A nanobody on the surface of a bacterial thioesterase

The surface covered by this nanobody was a patch of largely hydrophobic β-strands on a bacterial thioesterase, bordered by more polar loops. All structures and binding outcomes described here came from computation, and none was measured in an experiment.

Target sequence: MSQPEHLRSDYVHFQPITTRWHDNDLYGHVNNVVYYGFFDSAVNTYLIEVGGLDIHEGEVIGFVVSSSCDYFASIAFPERIEVGLRVSKLGNSSVQYELAIFKQGEDEACAAGRFVHVFVDRASNRPVPIPETLRQALARLLRD

Starting nanobody: EVQLVESGGGLVQAGGSLRLSCVASGINIENHFLAWYRQPPGNERDWVATIFGRGTFYADSVKGRFTVSRDNAKNTLYLQMNSLEPEDTATYYCWDEDSDIWGQGTLVTVSS

Predicted starting complex, target first:
């Protein structure tokens, strides 16, 4: 039986994420629902900064159509974390991301996630081909 | 050699249901982005639903009435269509986004 590898070396791009006081729940750890926010922020930061996604004026946007997360170790404010990111599947209008959370200086993931985006026309919500600049940015992360 | 073959179309009265199938051969569709499209008479082909893994995404006009699914053991994509309306009359096509292969289509006619 093999397990997915969740080592820092398995990921291509790393996004530092600032944990916040409010991320901790009453038990003293980052609430699981906040993890999706970290993942979402990491993906969208890459799309904007490297991929040229225009969140205000652009006609094409990414919708999350599937998401999951496995939790291995807790994290807590004020720990410093990074989200590791790679693309495992790049289609015509669709992309699958693999994501993981690492504490700074650690090689094993605290959590691992998977997002699927479908790129759509903002007005109609119909799938469209991924724009070339975004596609090139995503292709740089491709790692089966 | 790669083929997608749709079936299950036919004539049905408004309010009825149909289940369409799309059987793939020559490829394994388990990890593919798959979709259903439809072409109403005299109109352009229009997107209906997309599936990848457990994720599904639907056109507004079919949400709540249509369900896309797949059976990996049978290498088959399905579209369950409920509460059919005359506006759903079209030729329905399956599409494998990864290989850019389309099926031949199956005609669905919904009478009032």
């Amino acid at each position: 039986m093999s397990q997915p590898e969740h080592l820092r070396s398995d990921y291509v791009h790393f996004q530092p994420i600032t944990t916040r006081w409010h991320d901790n729940d009453l038990y003293g750890h980052v609430n699981n629902v906040v993890y999706y926010g970290f993942f979402d922020s990491a993906v969208n930061t890459y799309l904007i900064e490297v991929g040229g996604l225009d969140i205000h004026e652009g006609e094409v946007i990414g919708f999350v159509v599937s998401s999951s997360c496995d939790y291995f170790a807790s994290i807590a404010f004020p720990e410093r974390i990074e989200v590791g990111l790679r693309v495992s599947k790049l289609g015509n209008s669709s992309v699958q991301y693999e994501l993981a959370i690492f504490k700074q200086g650690e090689d094993e993931a605290c959590a691992a996630g998977r997002f699927v985006h479908v790129f759509v026309d903002r007005a109609s919500n119909r799938p469209v081909p991924i724009p070339e600049t975004l596609r090139q940015a995503l292709a740089r992360l491709l790692r089966d | 050699e790669v083929q997608l073959v749709e079936s299950g179309g036919g004539l049905v009265q408004a309010g009825g249901s149909l289940r369409l199938s799309c059987v793939a051969s020559g490829i394994n569709i388990e990890n593919h982005f798959l979709a259903w499209y439809r072409q109403p008479p005299g109109n352009e082909r229009d997107w209906v639903a997309t599936i990848f893994g457990r994720g599904t995404f639907y056109a507004d006009s079919v949400k709540g009435r249509f369900t896309v699914s797949r059976d990996n053991a049978k290498n088959t994509l399905y579209l369950q269509m409920n509460s059919l309306e005359p506006e759903d009359t079209a030729t329905y096509y399956c599409w494998d986004e990864d290989s850019d292969i389309w099926g031949q289509g199956t005609l669905v006619t919904v009478s009032s």

Residues are numbered sequentially along each chain, without an antibody numbering scheme. At the start, binder Phe52 and Phe57 in CDR2 lay against the target's strands, and Phe33 in CDR1 sat near target Gly91 and Ser94. In CDR3, Glu97 hydrogen-bonded to the target backbone from Asn92 to Ser94, while framework Trp47 rested on target Arg126 and Pro127. Each variant was made from the running best and compared with it, and every swap was in the binder.

1. Asn28 to Thr in CDR1 was paired with Gly53 to Leu in CDR2; neither original residue had a steady hold on the target. The variant was predicted to bind more tightly and became the running best. Thr28 made no lasting contact, but Leu53 reached target Val65, Ser66 and Val116. The pose shifted, moving binder Phe33 from target Lys89 and Gly91 toward Ser93, Val118 and Pro127. Covering the valines with leucine was a plausible source of the gain, although neither swap was tested alone.

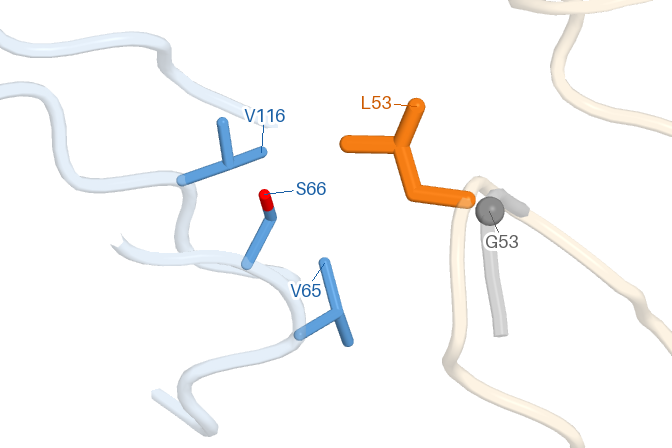
Gly53 to Leu near target Val65, Ser66 and Val116, with the old binder laid onto the new pose (old side chain gray, new orange, target residues blue). Dashes in these pictures mark polar contacts in a single prediction; the text counts only contacts that most of the models share.

2. Binder Gly55, which only grazed target Val65, was changed to Ala. Predicted affinity rose, and the swap was carried forward. The new methyl group sat against Val65, while binder Phe57 lost that contact and Leu53 left target Ser66. Binder Glu97 traded a hydrogen bond to target Asn92 for one to Ser93. The methyl probably filled a small hydrophobic gap.

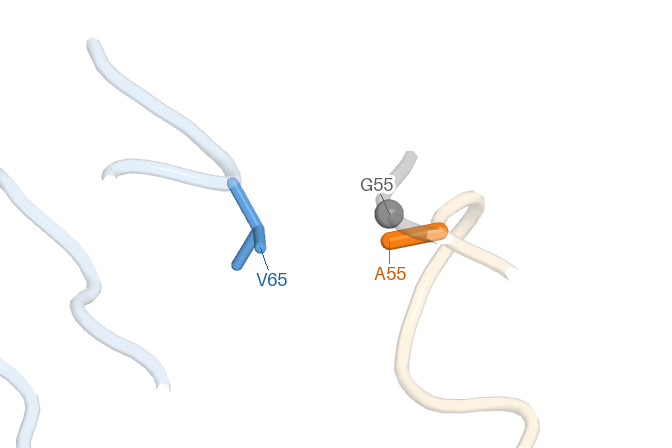
Gly55 to Ala beside target Val65.

3. Arg54 to Leu altered a CDR2 residue with no stable target contact. The swap was predicted to be harmless but brought no gain, and it was not kept. Leu54 also stayed clear of the target, suggesting that added hydrophobicity did little where it could not reach the surface.

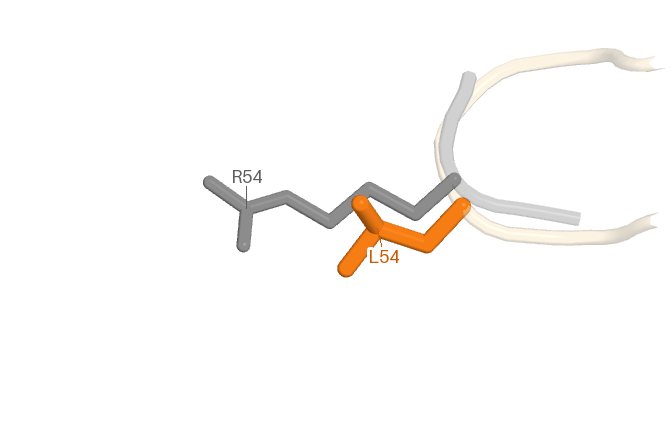
Arg54 to Leu, with no target residue near enough to be drawn.

4. This variant combined Phe33 to Leu, Thr50 to Met, Leu53 to Thr and Ala55 to Gly. Phe33 had touched target Ser93, Val118 and Pro127, and the other three had touched Pro127, Val116 and Val65, respectively. The calculation strongly disfavored it. In a shifted pose, Leu33 kept only Val118, Met50 touched Val118 and Pro127, and Thr53 and Gly55 lost hold of the target. Binder Phe52 and Phe57 both left Val118. Thinner cover over the valines was a likely cause, but no single swap could be blamed.

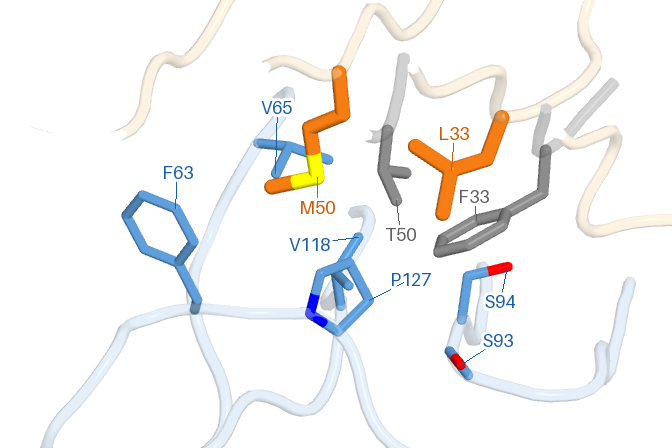
Phe33 to Leu and Thr50 to Met among target Val65, Ser93, Val118 and Pro127.

5. Glu97 to Gly removed the CDR3 side chain that lay against target Asn92 and hydrogen-bonded to Ser93, including its backbone. Predicted affinity fell sharply. The binder adopted a different pose, with Gly97 merely brushing target Ser94, Val116 and Val118. The glutamate's hydrogen bonds had apparently helped fix the binder's orientation.

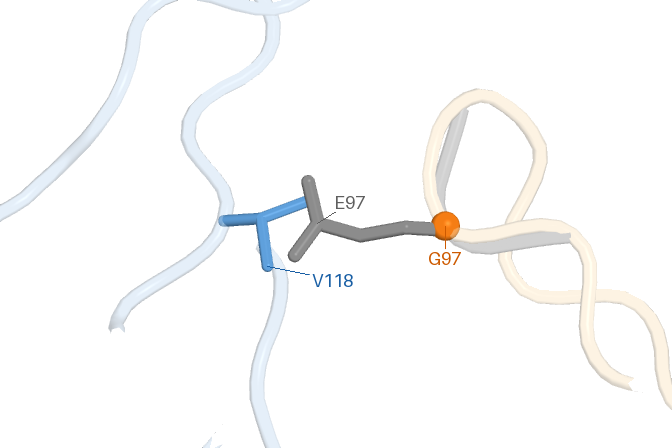
Glu97 to Gly near target Val118, with the old binder laid onto the new pose.

6. Phe57 to Val was combined with Glu97 to Tyr. The phenylalanine had covered target Phe63, Val118 and Pro127, and the glutamate had engaged Asn92 and Ser93. The predicted effect was strongly negative, and no reliable pose emerged. Losing the broad ring, the carboxylate or both could have been responsible.

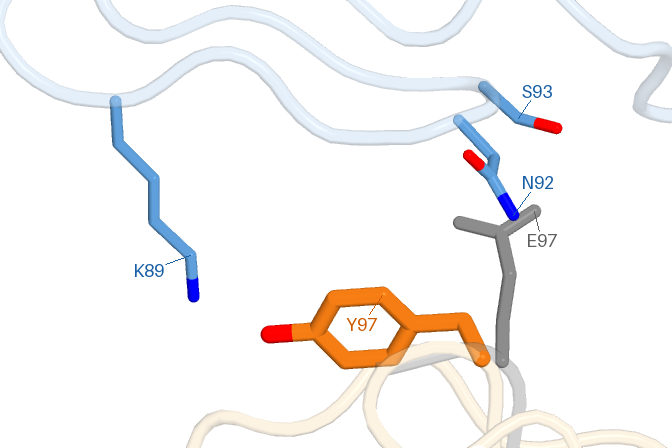
Glu97 to Tyr near target Lys89, Asn92 and Ser93, with the variant laid onto the earlier pose.

7. His32 to Asp and Phe33 to Leu changed neighbors in CDR1, the first without steady contact and the second resting on target Ser93, Val118 and Pro127. Predicted affinity was essentially unchanged, so the running best stood. Asp32 stayed off the target, and Leu33 only skimmed Ser93. The ring at position 33 thus seemed dispensable, at least alongside Asp32.

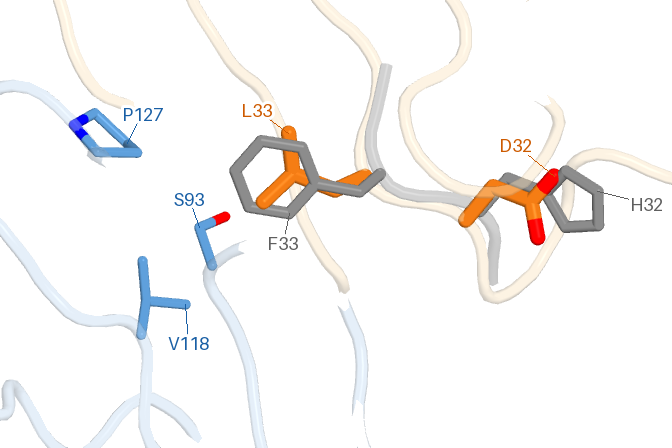
His32 to Asp and Phe33 to Leu, with target Ser93, Val118 and Pro127.

8. Phe57 to Tyr added a hydroxyl to the ring lying on target Phe63, Val118 and Pro127. The variant was predicted to bind far more weakly and could not be placed with confidence. The hydroxyl may have pointed into a nonpolar spot with no hydrogen-bond partner, though no dependable structure supported that inference.

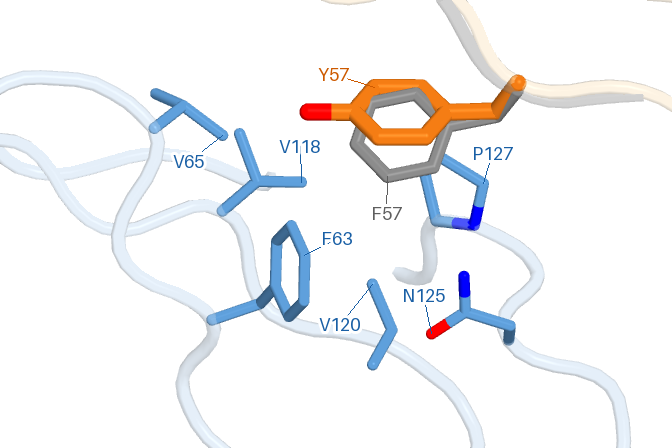
Phe57 to Tyr near target Phe63, Val118, Val120 and Pro127, with the variant laid onto the earlier pose.

9. Asn31 to Glu, Phe33 to Pro, Leu53 to Val and Glu97 to His were made together. Asn31 had brushed target Lys89, Phe33 had met Ser93, Val118 and Pro127, Leu53 had met Val116, and Glu97 had held Asn92 and Ser93. The combination was predicted to be very harmful. Glu31 still only brushed Lys89, Pro33 touched Ser94, and Val53 touched Val65. His97 hydrogen-bonded to Asn92 and Ser93 and reached Pro127 through Pro129, while binder Asp98 gained bonds to the target backbone. These plentiful contacts did not explain the result.

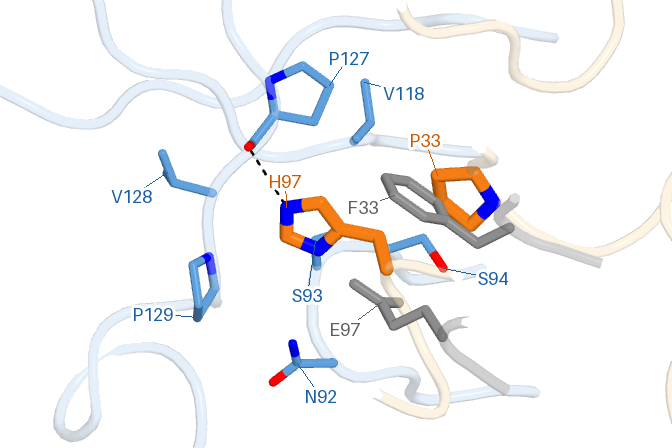
Glu97 to His and Phe33 to Pro among target Asn92, Ser93, Ser94 and Pro127.

10. Phe33 to Tyr placed a hydroxyl on the ring touching target Ser93, Val118 and Pro127. The calculation disfavored the swap. Tyr33 retained only Ser93, binder Thr50 slipped off Pro127, and Glu97 lost a hydrogen bond to Ser93. In this setting, the longer, more polar side chain seemed to unsettle its neighbors.

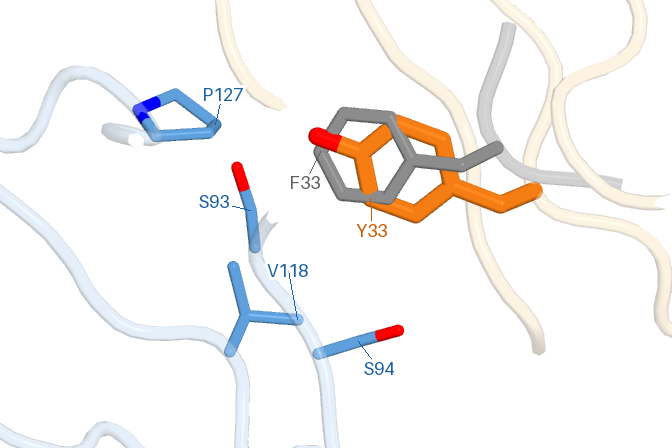
Phe33 to Tyr beside target Ser93, Ser94, Val118 and Pro127.

11. Binder Phe52, which spanned target Val65, Ser94, Val116 and Val118, became Pro. Predicted affinity dropped steeply. Pro52 reached only Val65 and Val118, and binder Phe33 moved from Ser93 and Pro127 toward Ser94 and Val116. Proline was probably too small to replace the ring and may also have distorted CDR2.

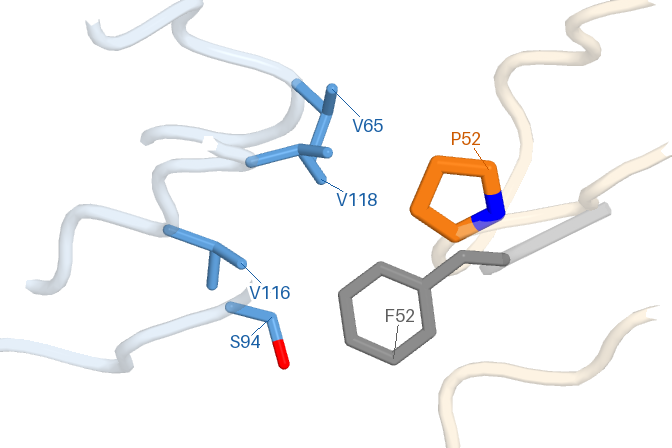
Phe52 to Pro over target Val65, Ser94, Val116 and Val118.

12. Phe33 to Pro accompanied Phe52 to Tyr, Leu53 to Phe and Ala55 to Val. Phe33 had touched target Ser93, Val118 and Pro127, while the CDR2 residues had together covered Val65, Ser94, Val116 and Val118. The predicted effect was neutral, and the variant was set aside. Tyr52 preserved the phenylalanine's contacts, Phe53 added Val65 and Ser66, and Val55 added Phe63, whereas Pro33 hardly reached Ser94. CDR2 appeared to have room for larger side chains, although gains and losses may have canceled.

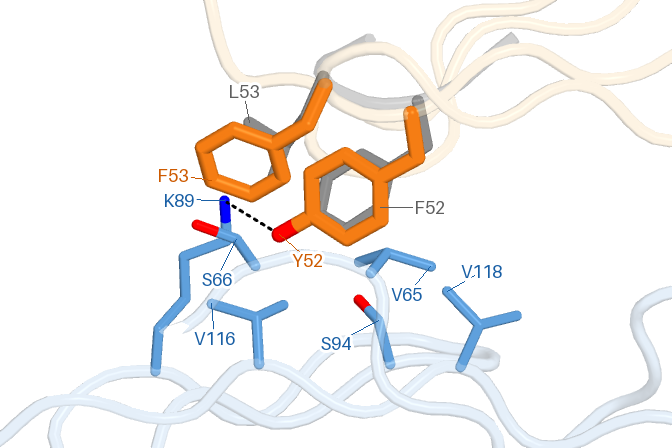
Phe52 to Tyr and Leu53 to Phe against target Val65, Ser66, Val116 and Val118.

13. The swaps were Phe33 to Met, Thr50 to Leu, Phe52 to Leu and Glu97 to Thr. The original residues had covered the target's valines and Pro127 and bonded to Ser93. Much weaker binding was predicted, with no trustworthy pose. Loss of Glu97 or the ring at position 52 was a reasonable suspect, but the effects could not be separated.

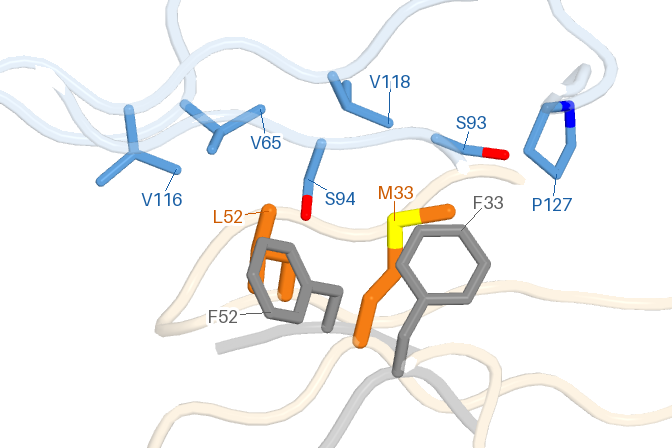
Phe52 to Leu and Phe33 to Met near target Val65, Ser93, Val116 and Val118.

14. Phe33 to Val, Phe52 to Gln, Leu53 to Ile and Glu97 to Val replaced residues touching the target's valines, Pro127, Asn92 and Ser93. The set was heavily disfavored by the calculation, which settled on no convincing arrangement. A polar residue now stood at a position that had faced valines, and a nonpolar one where hydrogen bonds had formed; either mismatch may have mattered.

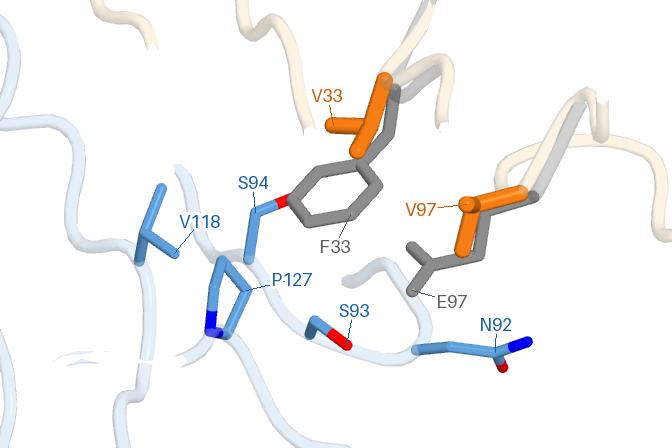
Glu97 to Val and Phe33 to Val near target Asn92, Ser93 and Val118, with the variant laid onto the earlier pose.

15. Glu97 to Ser put a small hydroxyl side chain in place of the carboxylate at target Asn92 and Ser93. The swap was predicted to be severely harmful, leaving the pose uncertain. Polarity alone was apparently insufficient, perhaps because serine lacked both reach and charge.

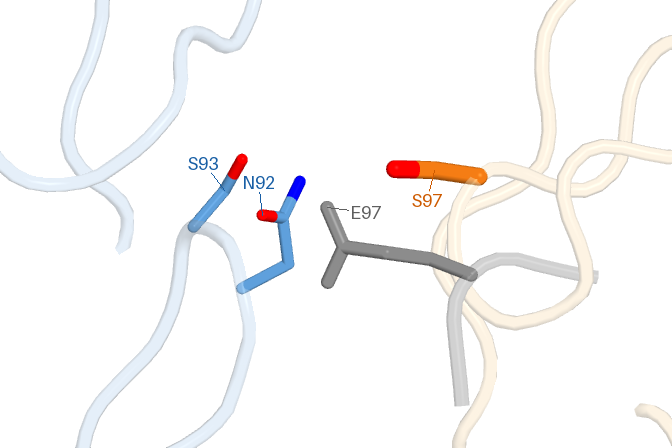
Glu97 to Ser near target Asn92 and Ser93.

16. Asn31 to Asp, Phe33 to Tyr, Ala55 to Val and Phe57 to Trp came together. Asn31 had grazed target Lys89, Ala55 had touched Val65, and both rings had met Val118 and Pro127, with Phe33 also on Ser93 and Phe57 on Phe63. Predicted affinity held about level, and the running best was retained. Asp31 left the target, Tyr33 touched Ser93 and Val118, and Val55 stayed on Val65. Trp57 kept the old contacts, added Val65 and hydrogen-bonded to the backbone of Asn125. This may have offset the cost of Tyr33, and it suggested that bulk alone had not been the trouble with Tyr57.

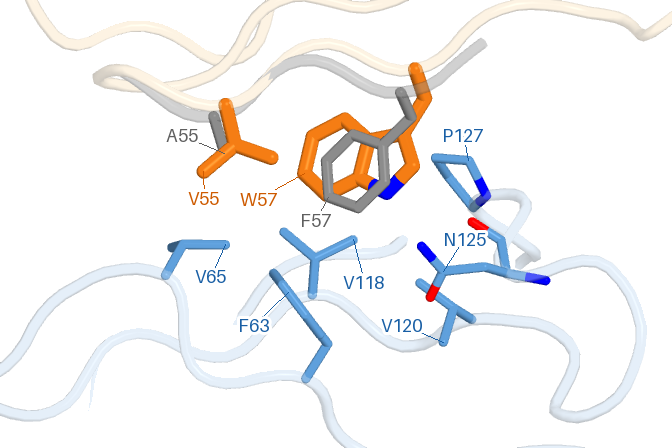
Phe57 to Trp and Ala55 to Val against target Phe63, Val65, Asn125 and Pro127.

17. Glu97 to Asp kept the charge beside target Asn92 and Ser93 while shortening the side chain by one methylene. Predicted affinity fell a long way, and no credible pose was found. Together with the glycine and serine swaps, this implied that the carboxylate needed glutamate's full length to reach the loop.

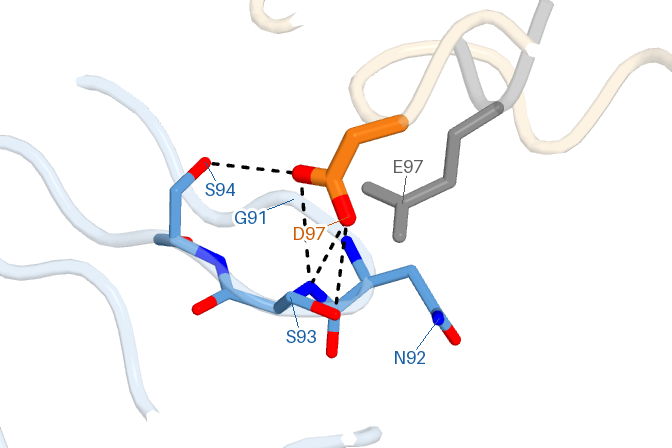
Glu97 to Asp near target Gly91, Asn92, Ser93 and Ser94.

18. Asn31 to Asp, His32 to Asp and Phe33 to Leu in CDR1 were joined by Ser99 to Pro in CDR3. Asn31 had skimmed target Lys89 and Phe33 had rested on Ser93, Val118 and Pro127; the others had no steady contact. The variant was favored by the calculation and became the running best. Leu33 lightly touched the same residues, and Asp31, Asp32 and Pro99 made no lasting contact, so contacts did not account for the gain. Since Asp32 and Leu33 had been neutral in variant 7, Asp31 or Pro99 presumably contributed, the proline perhaps by stiffening the loop that carried Glu97.

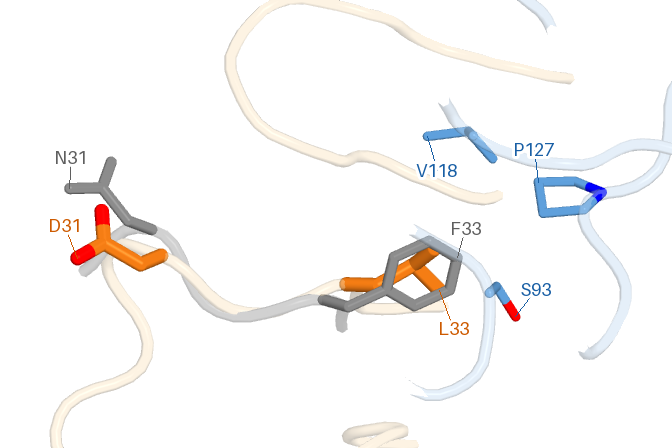
Phe33 to Leu and Asn31 to Asp, with target Ser93, Val118 and Pro127.

Variant 18 was the best design overall, carrying Thr28, Asp31, Asp32, Leu33, Leu53, Ala55 and Pro99. It was predicted to bind far more tightly than the starting nanobody, although its modelled interface was only moderately confident.

Final nanobody: EVQLVESGGGLVQAGGSLRLSCVASGITIEDDLLAWYRQPPGNERDWVATIFLRATFYADSVKGRFTVSRDNAKNTLYLQMNSLEPEDTATYYCWDEDPDIWGQGTLVTVSS

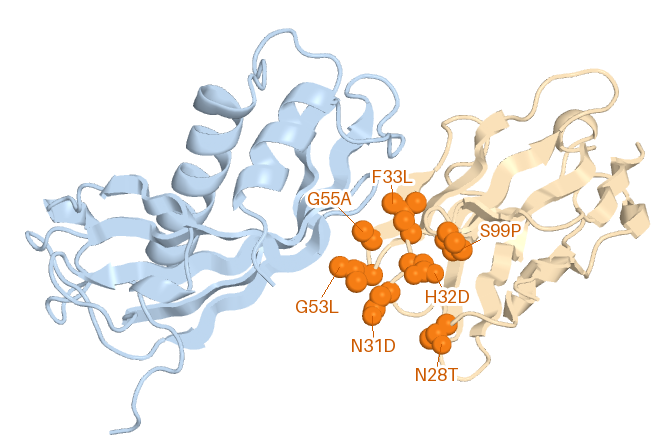
The final complex, with the target pale blue, the binder pale orange and the side chains that differ from the start as orange spheres.

The predictions favored a binder that laid hydrophobic side chains across the target's strands and held the adjoining loop with hydrogen bonds. Glutamate at binder position 97, engaging target Asn92 and Ser93, was the clearest requirement. Position 52 suited an aromatic ring over target Val65, Val116 and Val118, and position 57 suited phenylalanine against Phe63, Val120 and Pro127. Tyr52 and Trp57 were tolerated within combinations. Binder Leu53 and Ala55 extended the nonpolar cover over target Val116 and Val65, while Trp47 and Thr50 rested on Pro127. Position 33 did not need a ring in the final design.

The calculations argued against replacing Glu97, even with aspartate, and against proline at 52, tyrosine at 57 and tyrosine at 33 as a lone swap. Additional contacts alone were no guarantee of higher predicted affinity.